A single tryptophan gives this binding site its character: a broad aromatic face on a helix, bordered by greasy, polar and charged neighbors. The target is a DUF5071 domain-containing protein from Alphaproteobacteria, and the binder is a nanobody. Every structure and every binding outcome described here comes from calculation; none was measured in a laboratory.

Target sequence: MTQEAVSRLCRIVPVLSDQLGPAQLDAAVRLLDALVHPLSSDDIRALMRLLPREGDLAHGLNWTILHAIEASPDWPLWDTLEDRESERVRIFLVRLANDGCHPPWERGEG

Starting binder sequence: QVQLQESGGGLVQAGGSLRLSCAASGNTSSINWMGWYRQAPGKEREFVAAIETRGLTGYADSVKGRFTISRDNAKNTVYLQMNSLKPEDTAVYYCASNGLKYWGQGTQVTVSS

Folding the sequences together gives this model.
């Protein structure tokens, strides 16, 4: 189950983006500030879907979410990181690799 | 709590350069990223550039190639080097952090023709 703040965030926007109106942005900021840490695996999956895919910083909120995900003891969730065509996935993978963490499909045969 | 203080604004001719600084104080270990936003009279505040603690950077399309954001981790200070300034860059520039929770007071940049 996802926590209330995550569920509410998903209902107000389909994706966080630089194009959010002022009211949506204010609501997103308040909900992200209200997150209970550490995030659960369900929270991580929901927030990953809200991240902009490419070229969009979501007013910097993409990095608030990235840091919250990386702080969770349930991270990494390798099944969320299979699409290397996604810029957001590549960013997470580089940061994991720099920490010595590699996906299971790349260890041994892949 | 985090406090942000901007400096370095001023009046400059088109084509000139300015360097803005944003110093963070207080609970700075909680800062994951810092960014610059600007607001011209009668317009909404817009994103300019941001940098996160491990060095990822991002820029608005309107400033790419002209502005450079950097960070001095020892000083908890972020810099915005603004080159090839245009009258359209005239605005109050704000520093922000932590999911847009913390904001500075703003510093005026005026670019004259």
């Amino acid at each position: 189950m996802t926590q209330e703040a995550v569920s509410r965030l998903c209902r107000i926007v389909p994706v966080l983006s630089d194009q959010l109106g002022p009211a949506q942005l204010d609501a997103a900021v308040r909900l992200l500030d209200a997150l209970v840490h550490p995030l659960s695996s369900d929270d991580i999956r929901a927030l990953m879907r809200l991240l902009p895919r490419e070229g969009d910083l979501a007013h910097g909120l993409n990095w608030t979410i990235l840091h919250a995900i990386e702080a969770s003891p349930d991270w990494p969730l390798w099944d969320t990181l299979e699409d290397r065509e996604s810029e957001r996935v590549r960013i997470f993978l580089v940061r994991l690799a720099n920490d010595g963490c590699h996906p299971p499909w790349e260890r041994g045969e892949g | 709590q985090v406090q942000l203080q901007e400096s370095g604004g001023g009046l400059v001719q088109a084509g000139g350069s300015l360097r803005l600084s944003c110093a963070a104080s207080g609970n700075t270990s909680s800062i994951n990223w810092m960014g610059w936003y600007r607001q011209a009279p009668g317009k909404e505040r817009e994103f300019v550039a941001a940098i996160e603690t491990r060095g990822l950077t991002g820029y608005a399309d309107s400033v790419k190639g002209r502005f450079t954001i950097s960070r001095d981790n020892a000083k908890n200070t972020v810099y915005l080097q603004m080159n090839s300034l245009k009258p359209e860059d005239t605005a109050v520039y704000y520093c922000a952090s932590n999911g847009l929770k913390y904001w500075g007071q703003g510093t005026q940049v005026t670019v004259s023709s």

Residues are numbered sequentially along each chain, not by an antibody scheme.

The tryptophan is the target's Trp63. In the starting design, the binder's Trp33 (CDR1) and Ala50, Glu52 and Leu56 (all CDR2) pack against it. Around it lie three other kinds of surface. On one side, target residues His67, Arg95 and Asp99 offer polarity and charge: binder Glu52 forms a salt bridge with Arg95, and binder Arg54 forms one with Asp99. On another, binder Leu100 (CDR3) packs on the target's Leu25 and Val29, while its neighbor Lys101 pairs with Asp33. Finally, the target's loop residues Leu57, His59 and Gly60 meet the binder's Phe47, Tyr37 and Trp33.

## Design 1: N32L and M34I

Together, these CDR1 substitutions yield a binder predicted to grip the target more firmly than the starting design, so both are carried forward. Residue 32 packs on the target's His67 before and after; residue 34 makes no lasting contact either way. Leucine may suit this packing better than an asparagine that forms no hydrogen bond there, but the pair was not separated.

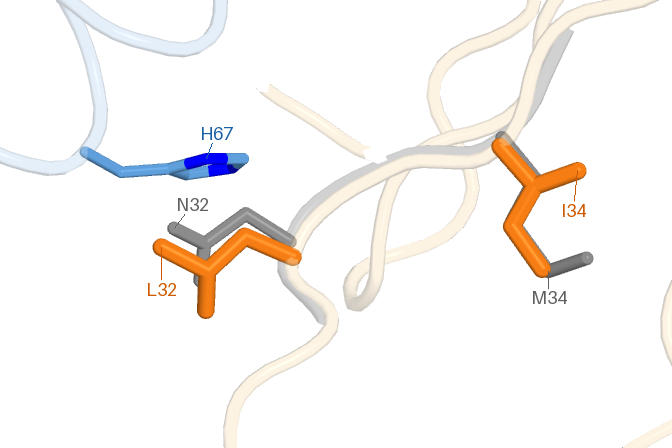
N32L and M34I near the target's His67, with the old side chains in gray, the new ones in orange and the target in blue. Throughout, dashed lines are the polar contacts of just the one model drawn; the text counts only contacts that most of the models share.

## Design 2: L32I

For this CDR1 substitution, the predicted change in binding is a decrease, and the best design so far stands. Isoleucine is as greasy as leucine and still packs on the target's His67. The two differ in shape, but the contacts do not show why that should matter.

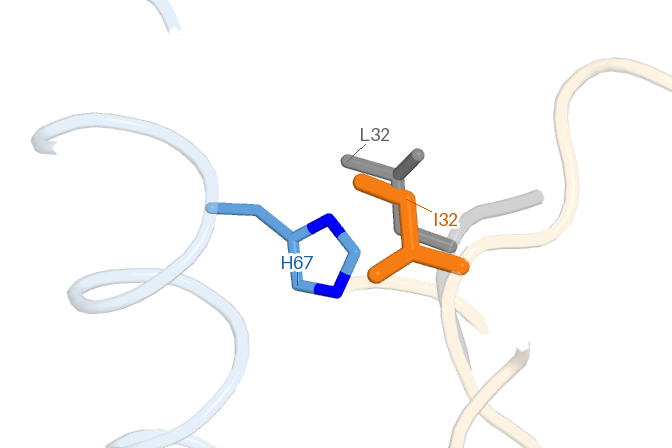
L32I beside the target's His67.

## Design 3: G58F

The model predicts severely impaired binding for this CDR2 substitution, which is not kept. Gly58 only grazes the target's Leu57 and Trp63. With phenylalanine, the model finds no dependable placement, so the new contacts cannot be read. A large ring may simply be too bulky for a spot that glycine fills.

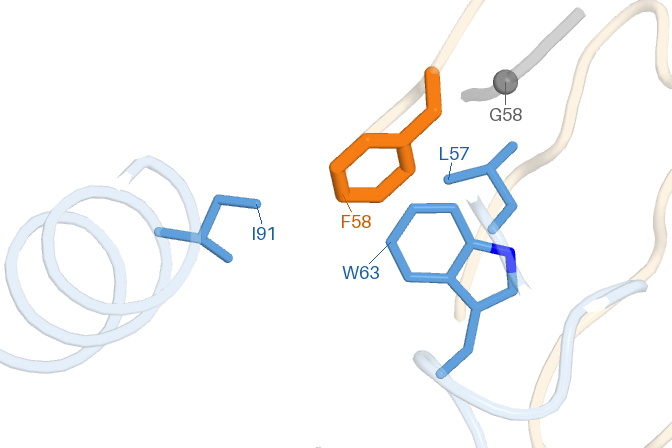
G58F near the target's Leu57, Trp63 and Ile91.

## Design 4: R54L and L100I

This pairing of a CDR2 and a CDR3 substitution yields a binder predicted to grip the target far less firmly than the best design so far, which remains in place. Arg54 had a salt bridge with the target's Asp99 and a side-chain hydrogen bond to the backbone of Arg95; Leu54 hardly meets Arg95. Leu100 had packed on Val29, Leu25 and Leu61, whereas Ile100 holds no lasting contact. An uncharged leucine cannot replace the salt bridge, though the share owed to each substitution is unknown.

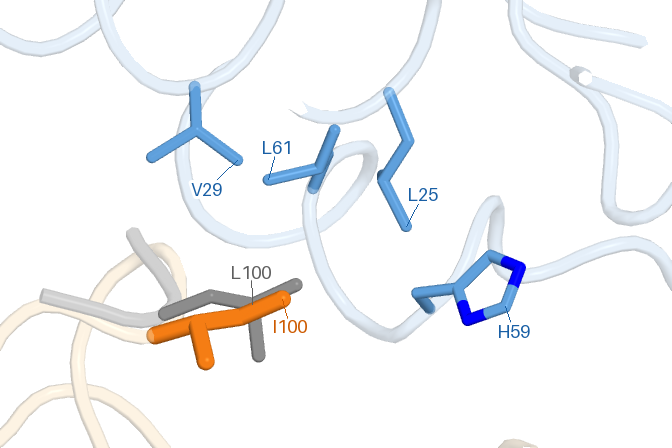
L100I near the target's Leu25, Val29, His59 and Leu61.

## Design 5: G58Y and L100I

The predicted change in binding is a large decrease, and neither substitution is retained. Gly58 makes only glancing contact with the target's Leu57 and Trp63, while Leu100 packs in the greasy patch around Val29. Neither replacement has a trustworthy modelled position. Tyrosine's bulk at 58 is a plausible problem, but L100I could contribute as well.

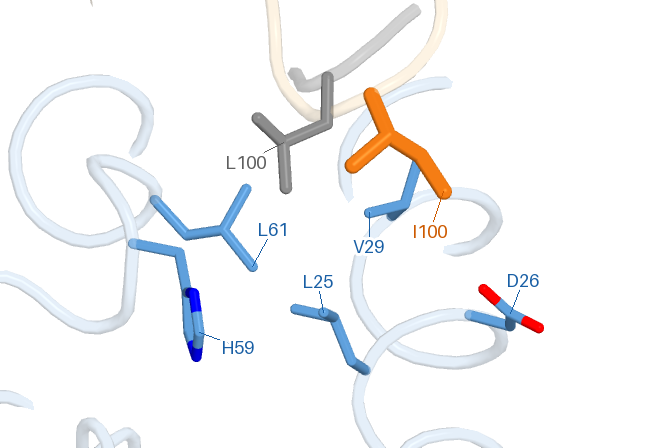
L100I, laid onto the earlier design's pose, near the target's Leu25, Val29, His59 and Leu61.

## Design 6: L56I and G58P

For this CDR2 pair, the model predicts badly impaired binding, and the best design so far is unchanged. Leu56 packs on the target's Trp63, but Ile56 keeps no stable contact. Pro58 gains packing on Leu57, while the unaltered Ala50 loses its own packing on Trp63. Weaker cover of that tryptophan may explain the result, without showing which substitution is responsible.

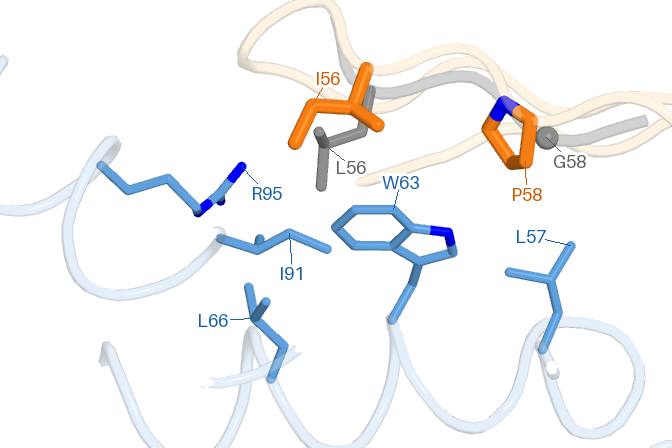
L56I and G58P near the target's Leu57, Trp63, Leu66, Ile91 and Arg95.

## Design 7: R54V and L100I

This combination yields a binder predicted to grip the target much less firmly than the best design so far, so it is set aside. Arg54 brings a charge that pairs with the target's Asp99, and Leu100 packs on Leu25, Val29 and Leu61. The new side chains cannot be placed reliably. Valine, being short and neutral, cannot form the salt bridge; the effect of L100I remains entangled with that loss.

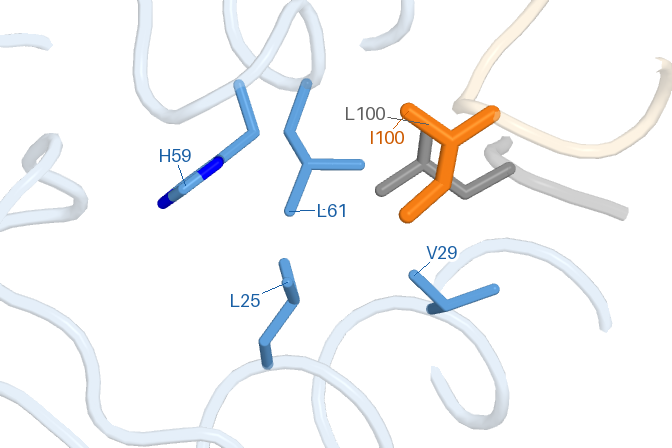
L100I near the target's Leu25, Val29, His59 and Leu61.

## Design 8: L32Y

The predicted change in binding for this CDR1 substitution is a decrease, and Leu32 stays. Tyrosine, larger and aromatic, still packs on the target's His67, just as leucine does. It gains no listed hydrogen bond there, and the contacts alone do not account for the weaker prediction.

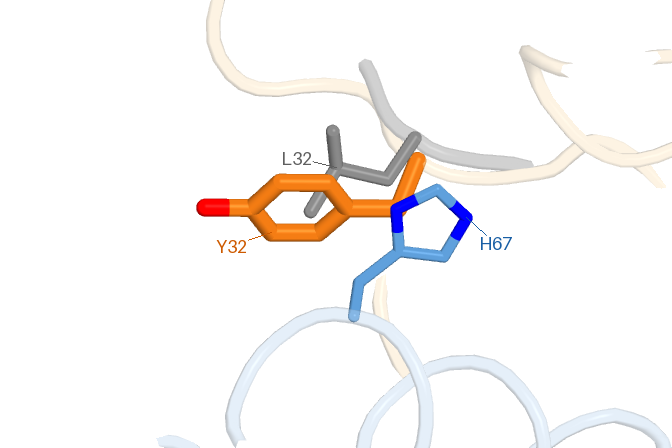
L32Y beside the target's His67.

## Design 9: E52R and L100I

Heavily impaired binding is the model's prediction for this pair, and the best design so far holds. Glu52 (CDR2) packs on the target's Trp63 and His67, hydrogen-bonds to His67 and forms a salt bridge with Arg95. Arginine reverses the charge, which would set like against like at Arg95. That is a likely cause, but neither new side chain is placed with confidence, and L100I may also play a part.

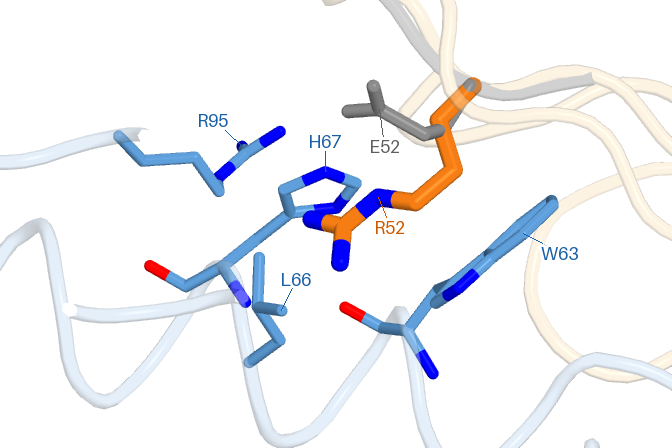
E52R, laid onto the earlier design's pose, near the target's Trp63, Leu66, His67 and Arg95.

## Design 10: W33L and E52Y

These two substitutions yield a binder predicted to grip the target far less firmly than the best design so far, and they are not carried forward. Trp33 packs on the target's Gly60, Trp63 and His67 and hydrogen-bonds to Thr64; Glu52 pairs with Arg95. Leucine lacks the aromatic ring and tyrosine lacks the negative charge, so both losses may matter. The model gives no reliable view of the replacements.

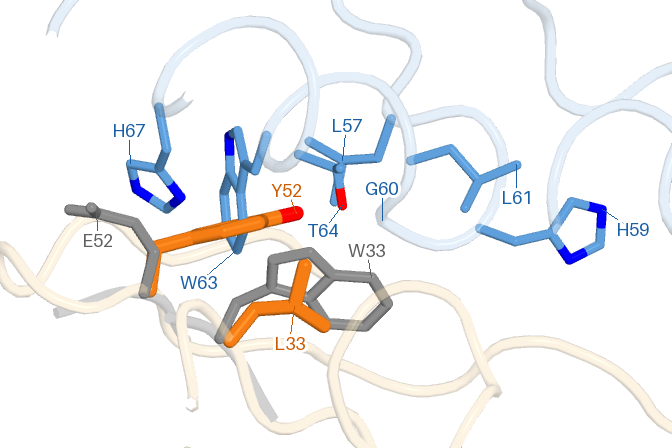
W33L and E52Y, laid onto the earlier design's pose, near the target's Gly60, Trp63, Thr64 and His67.

## Design 11: L56A and T57V

For this neighboring CDR2 pair, the predicted change in binding is a decrease, and the best design so far remains. Ala56 still packs on the target's Trp63, and residue 57 only skims that same tryptophan before and after. Alanine is smaller than leucine and probably covers less of the ring, although T57V is not ruled out as a contributor.

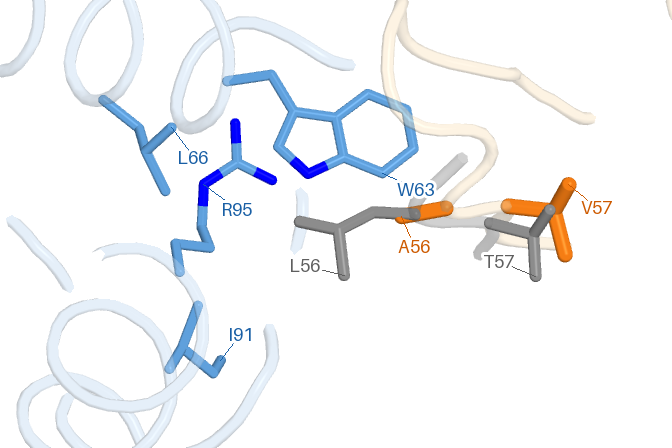
L56A and T57V near the target's Trp63, Leu66, Ile91 and Arg95.

## Design 12: W33S and G99F

The model predicts drastically impaired binding for this CDR1 and CDR3 pair, and both original residues are kept. Trp33 supplies packing on the target's Gly60, Trp63 and His67 and a hydrogen bond to Thr64, whereas Gly99 only lightly meets Val29, Leu61 and Thr64. Serine is too small to replace the tryptophan's broad packing, a probable cost. The modelled positions of both new residues are unreliable, and phenylalanine's effect cannot be separated.

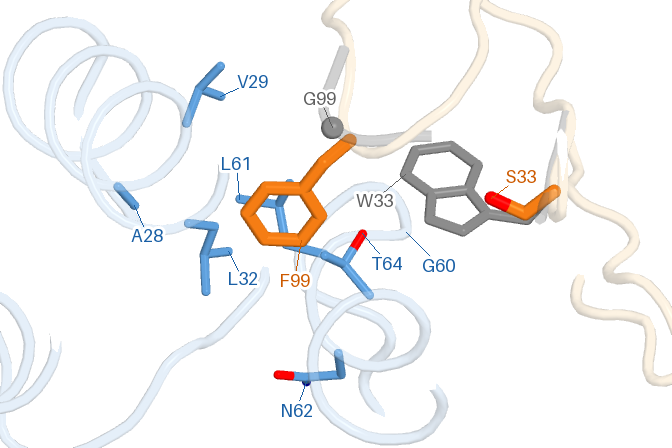
W33S and G99F, laid onto the earlier design's pose, near the target's Val29, Gly60, Leu61 and Thr64.

## Design 13: G99L and L100Y

This CDR3 pair yields a binder predicted to grip the target less firmly than the best design so far, which stands. Yet the contacts look richer: Leu99 packs on the target's Leu32, Asp33 and Thr64, and Tyr100 packs on Leu25, Val29 and His59, with its side chain hydrogen-bonding to the backbone of His59. Packing on Leu61 is lost, but the contact list does not convincingly explain the outcome.

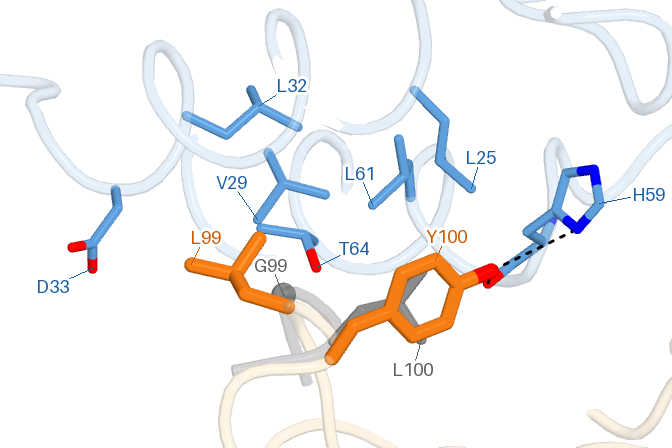
G99L and L100Y near the target's Val29, Leu32, Asp33, His59 and Thr64.

## Design 14: A50M

A decrease is the predicted change in binding for this CDR2 substitution, and Ala50 is retained. Alanine packs on the target's Trp63; methionine reaches further, packing on Leu57, Gly60 and Trp63. More contact does not bring a better prediction here. The longer side chain may be costly to fit into a close-packed spot.

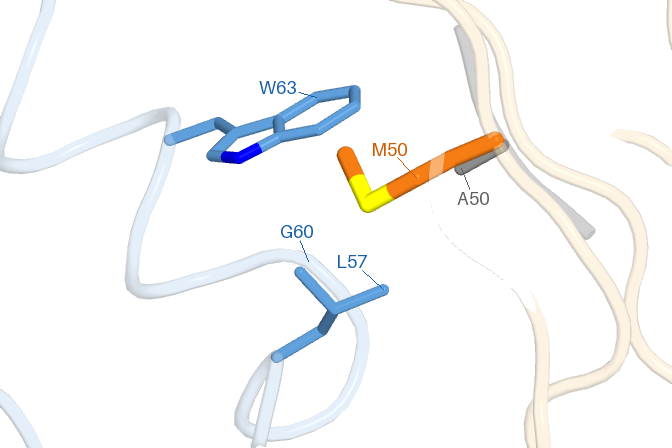
A50M near the target's Leu57, Gly60 and Trp63.

## Design 15: R54S and G58K

Impaired binding is predicted for this CDR2 pair, so the best design so far does not change. Ser54 makes no lasting contact in place of Arg54's salt bridge with the target's Asp99, while Lys58 packs on Asp18 and Leu57. The whole binder also shifts: Trp33 loses its hydrogen bond to Thr64, and Tyr37 loses its own to the backbone of His59. Short, neutral serine cannot form the salt bridge, but the shift and the second substitution blur the cause.

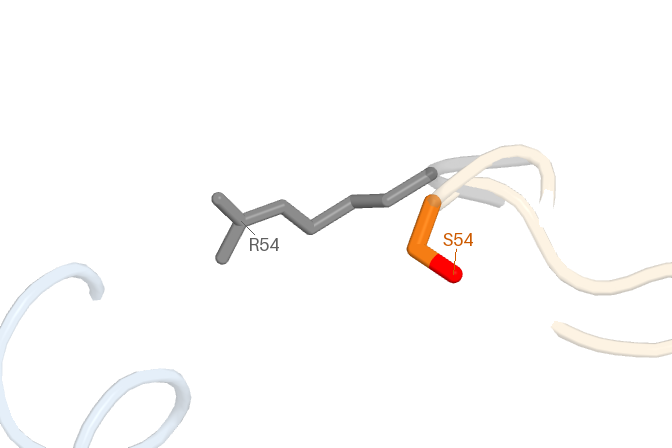
R54S, with the old binder laid onto the new pose and no target residue close enough to be drawn.

## Design 16: G99N

This CDR3 substitution yields a binder predicted to grip the target more firmly than the previous best, and Asn99 is carried forward. Glycine only brushed the target here. The asparagine side chain hydrogen-bonds to the backbone of Val29, and the residue packs on Val29, Leu32 and Thr64. Elsewhere, Leu56 gains packing on Ile91 while Lys101 loses packing on Asp33. The added polar side chain, able to hydrogen-bond where glycine has none, is a reasonable explanation.

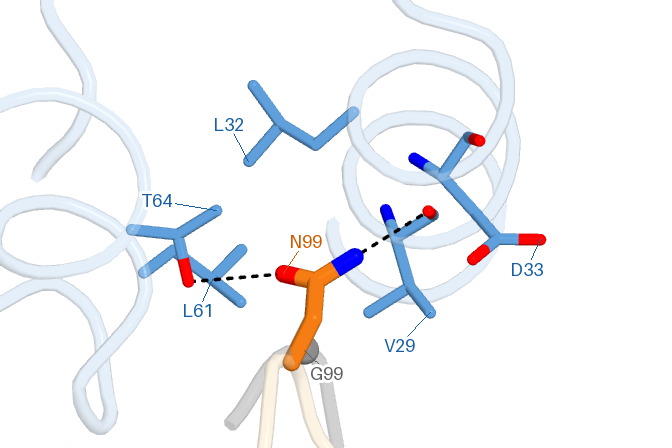
G99N near the target's Val29, Leu32, Asp33, Leu61 and Thr64.

## Design 17: L32H

For this CDR1 substitution, the predicted change in binding is essentially none, and the best design so far keeps Leu32. Histidine packs on the target's His67 as leucine does and adds a hydrogen bond to it. The backbone of Asn99 also gains a hydrogen bond to Thr64. Polar gains may offset the loss of leucine's greasy character, leaving little net change.

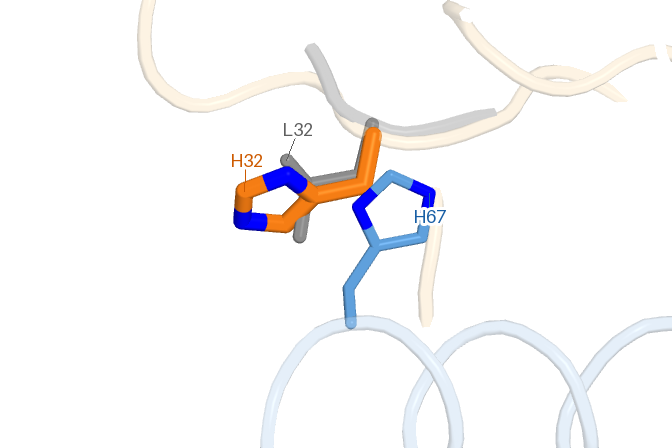
L32H beside the target's His67.

## Design 18: A50G and N98G

The model predicts improved binding for this CDR2 and CDR3 pair, and both glycines are carried forward. Gly50 touches the target's Trp63 only lightly, where Ala50 had packed on it; residue 98 has no steady target contact in either form. Trp33 now packs on His67 and the framework's Glu44 on Pro22, though Asn99 loses packing on Leu32. Less bulk at 50 may help its neighbors settle, but N98G could equally contribute.

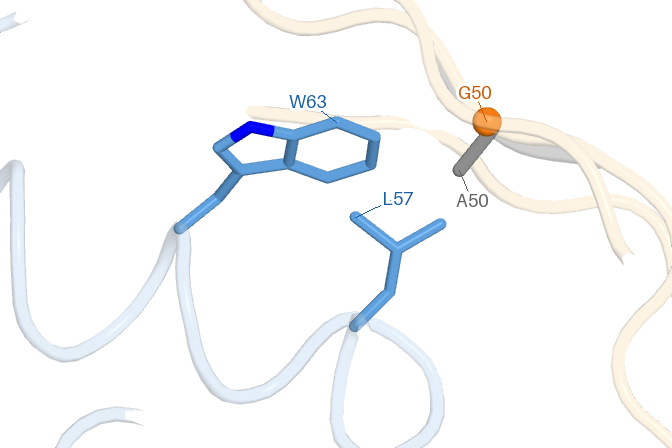
A50G near the target's Leu57 and Trp63.

## Design 19: L32T and G50N

This pair yields a binder predicted to grip the target far less firmly than the best design so far, and it is not adopted. Thr32 still packs on the target's His67, and Asn50 packs on Trp63 and hydrogen-bonds to it. However, Trp33 loses its packing on His67. Extra size at 50 may disturb that neighbor, although L32T could share the blame.

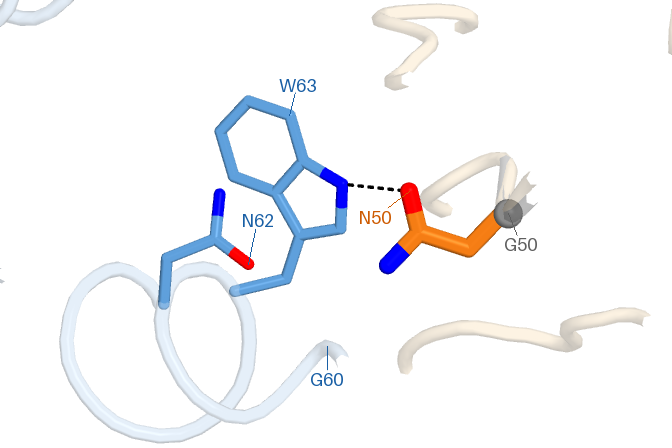
G50N near the target's Gly60, Asn62 and Trp63.

## The final design

The overall best is the design carrying N32L, M34I, A50G, N98G and G99N. It is predicted to bind far more strongly than the starting design, and its modelled interface is confident.

Final binder sequence: QVQLQESGGGLVQAGGSLRLSCAASGNTSSILWIGWYRQAPGKEREFVAGIETRGLTGYADSVKGRFTISRDNAKNTVYLQMNSLKPEDTAVYYCASGNLKYWGQGTQVTVSS

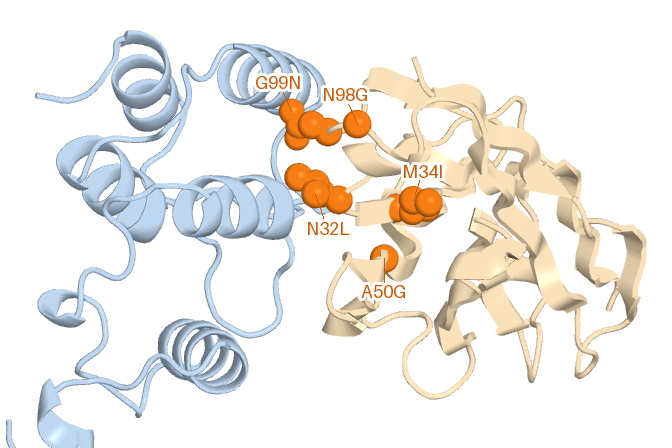
The whole final complex, with the target in pale blue, the binder in pale orange and the side chains that differ from the start as orange spheres.

## What this target wants from a binder

The predictions favor a broad aromatic side chain at binder position 33, where tryptophan packs on the target's Trp63, Gly60 and His67 and hydrogen-bonds to Thr64. They also favor a negative charge at 52 to meet Arg95 and a positive one at 54 to meet Asp99. Every replacement tried at these three positions is predicted to weaken binding, though always alongside a second substitution.

Position 50 appears to want very little bulk: methionine alone fares worse, asparagine does so in a pair, and glycine belongs to an improved pair. Position 58 is best left as glycine. Phenylalanine alone is strongly disfavored there, and tyrosine, proline and lysine fare poorly in combinations.

At 32, leucine or histidine suits the target's His67; isoleucine and tyrosine are predicted to be weaker despite similar packing. At 99, asparagine is favored for its hydrogen bond to the backbone of Val29, while the greasy leucine and phenylalanine appear only in weaker pairs. Leucine is the safer choice at 56, against Trp63, and at 100, against Val29, but its replacements there were never tested alone.

The main things to avoid are bulk at 50 and 58, loss or reversal of charge at 52 and 54, and the assumption that more contacts mean tighter binding. Several designs here gain contacts and are still predicted to bind less well.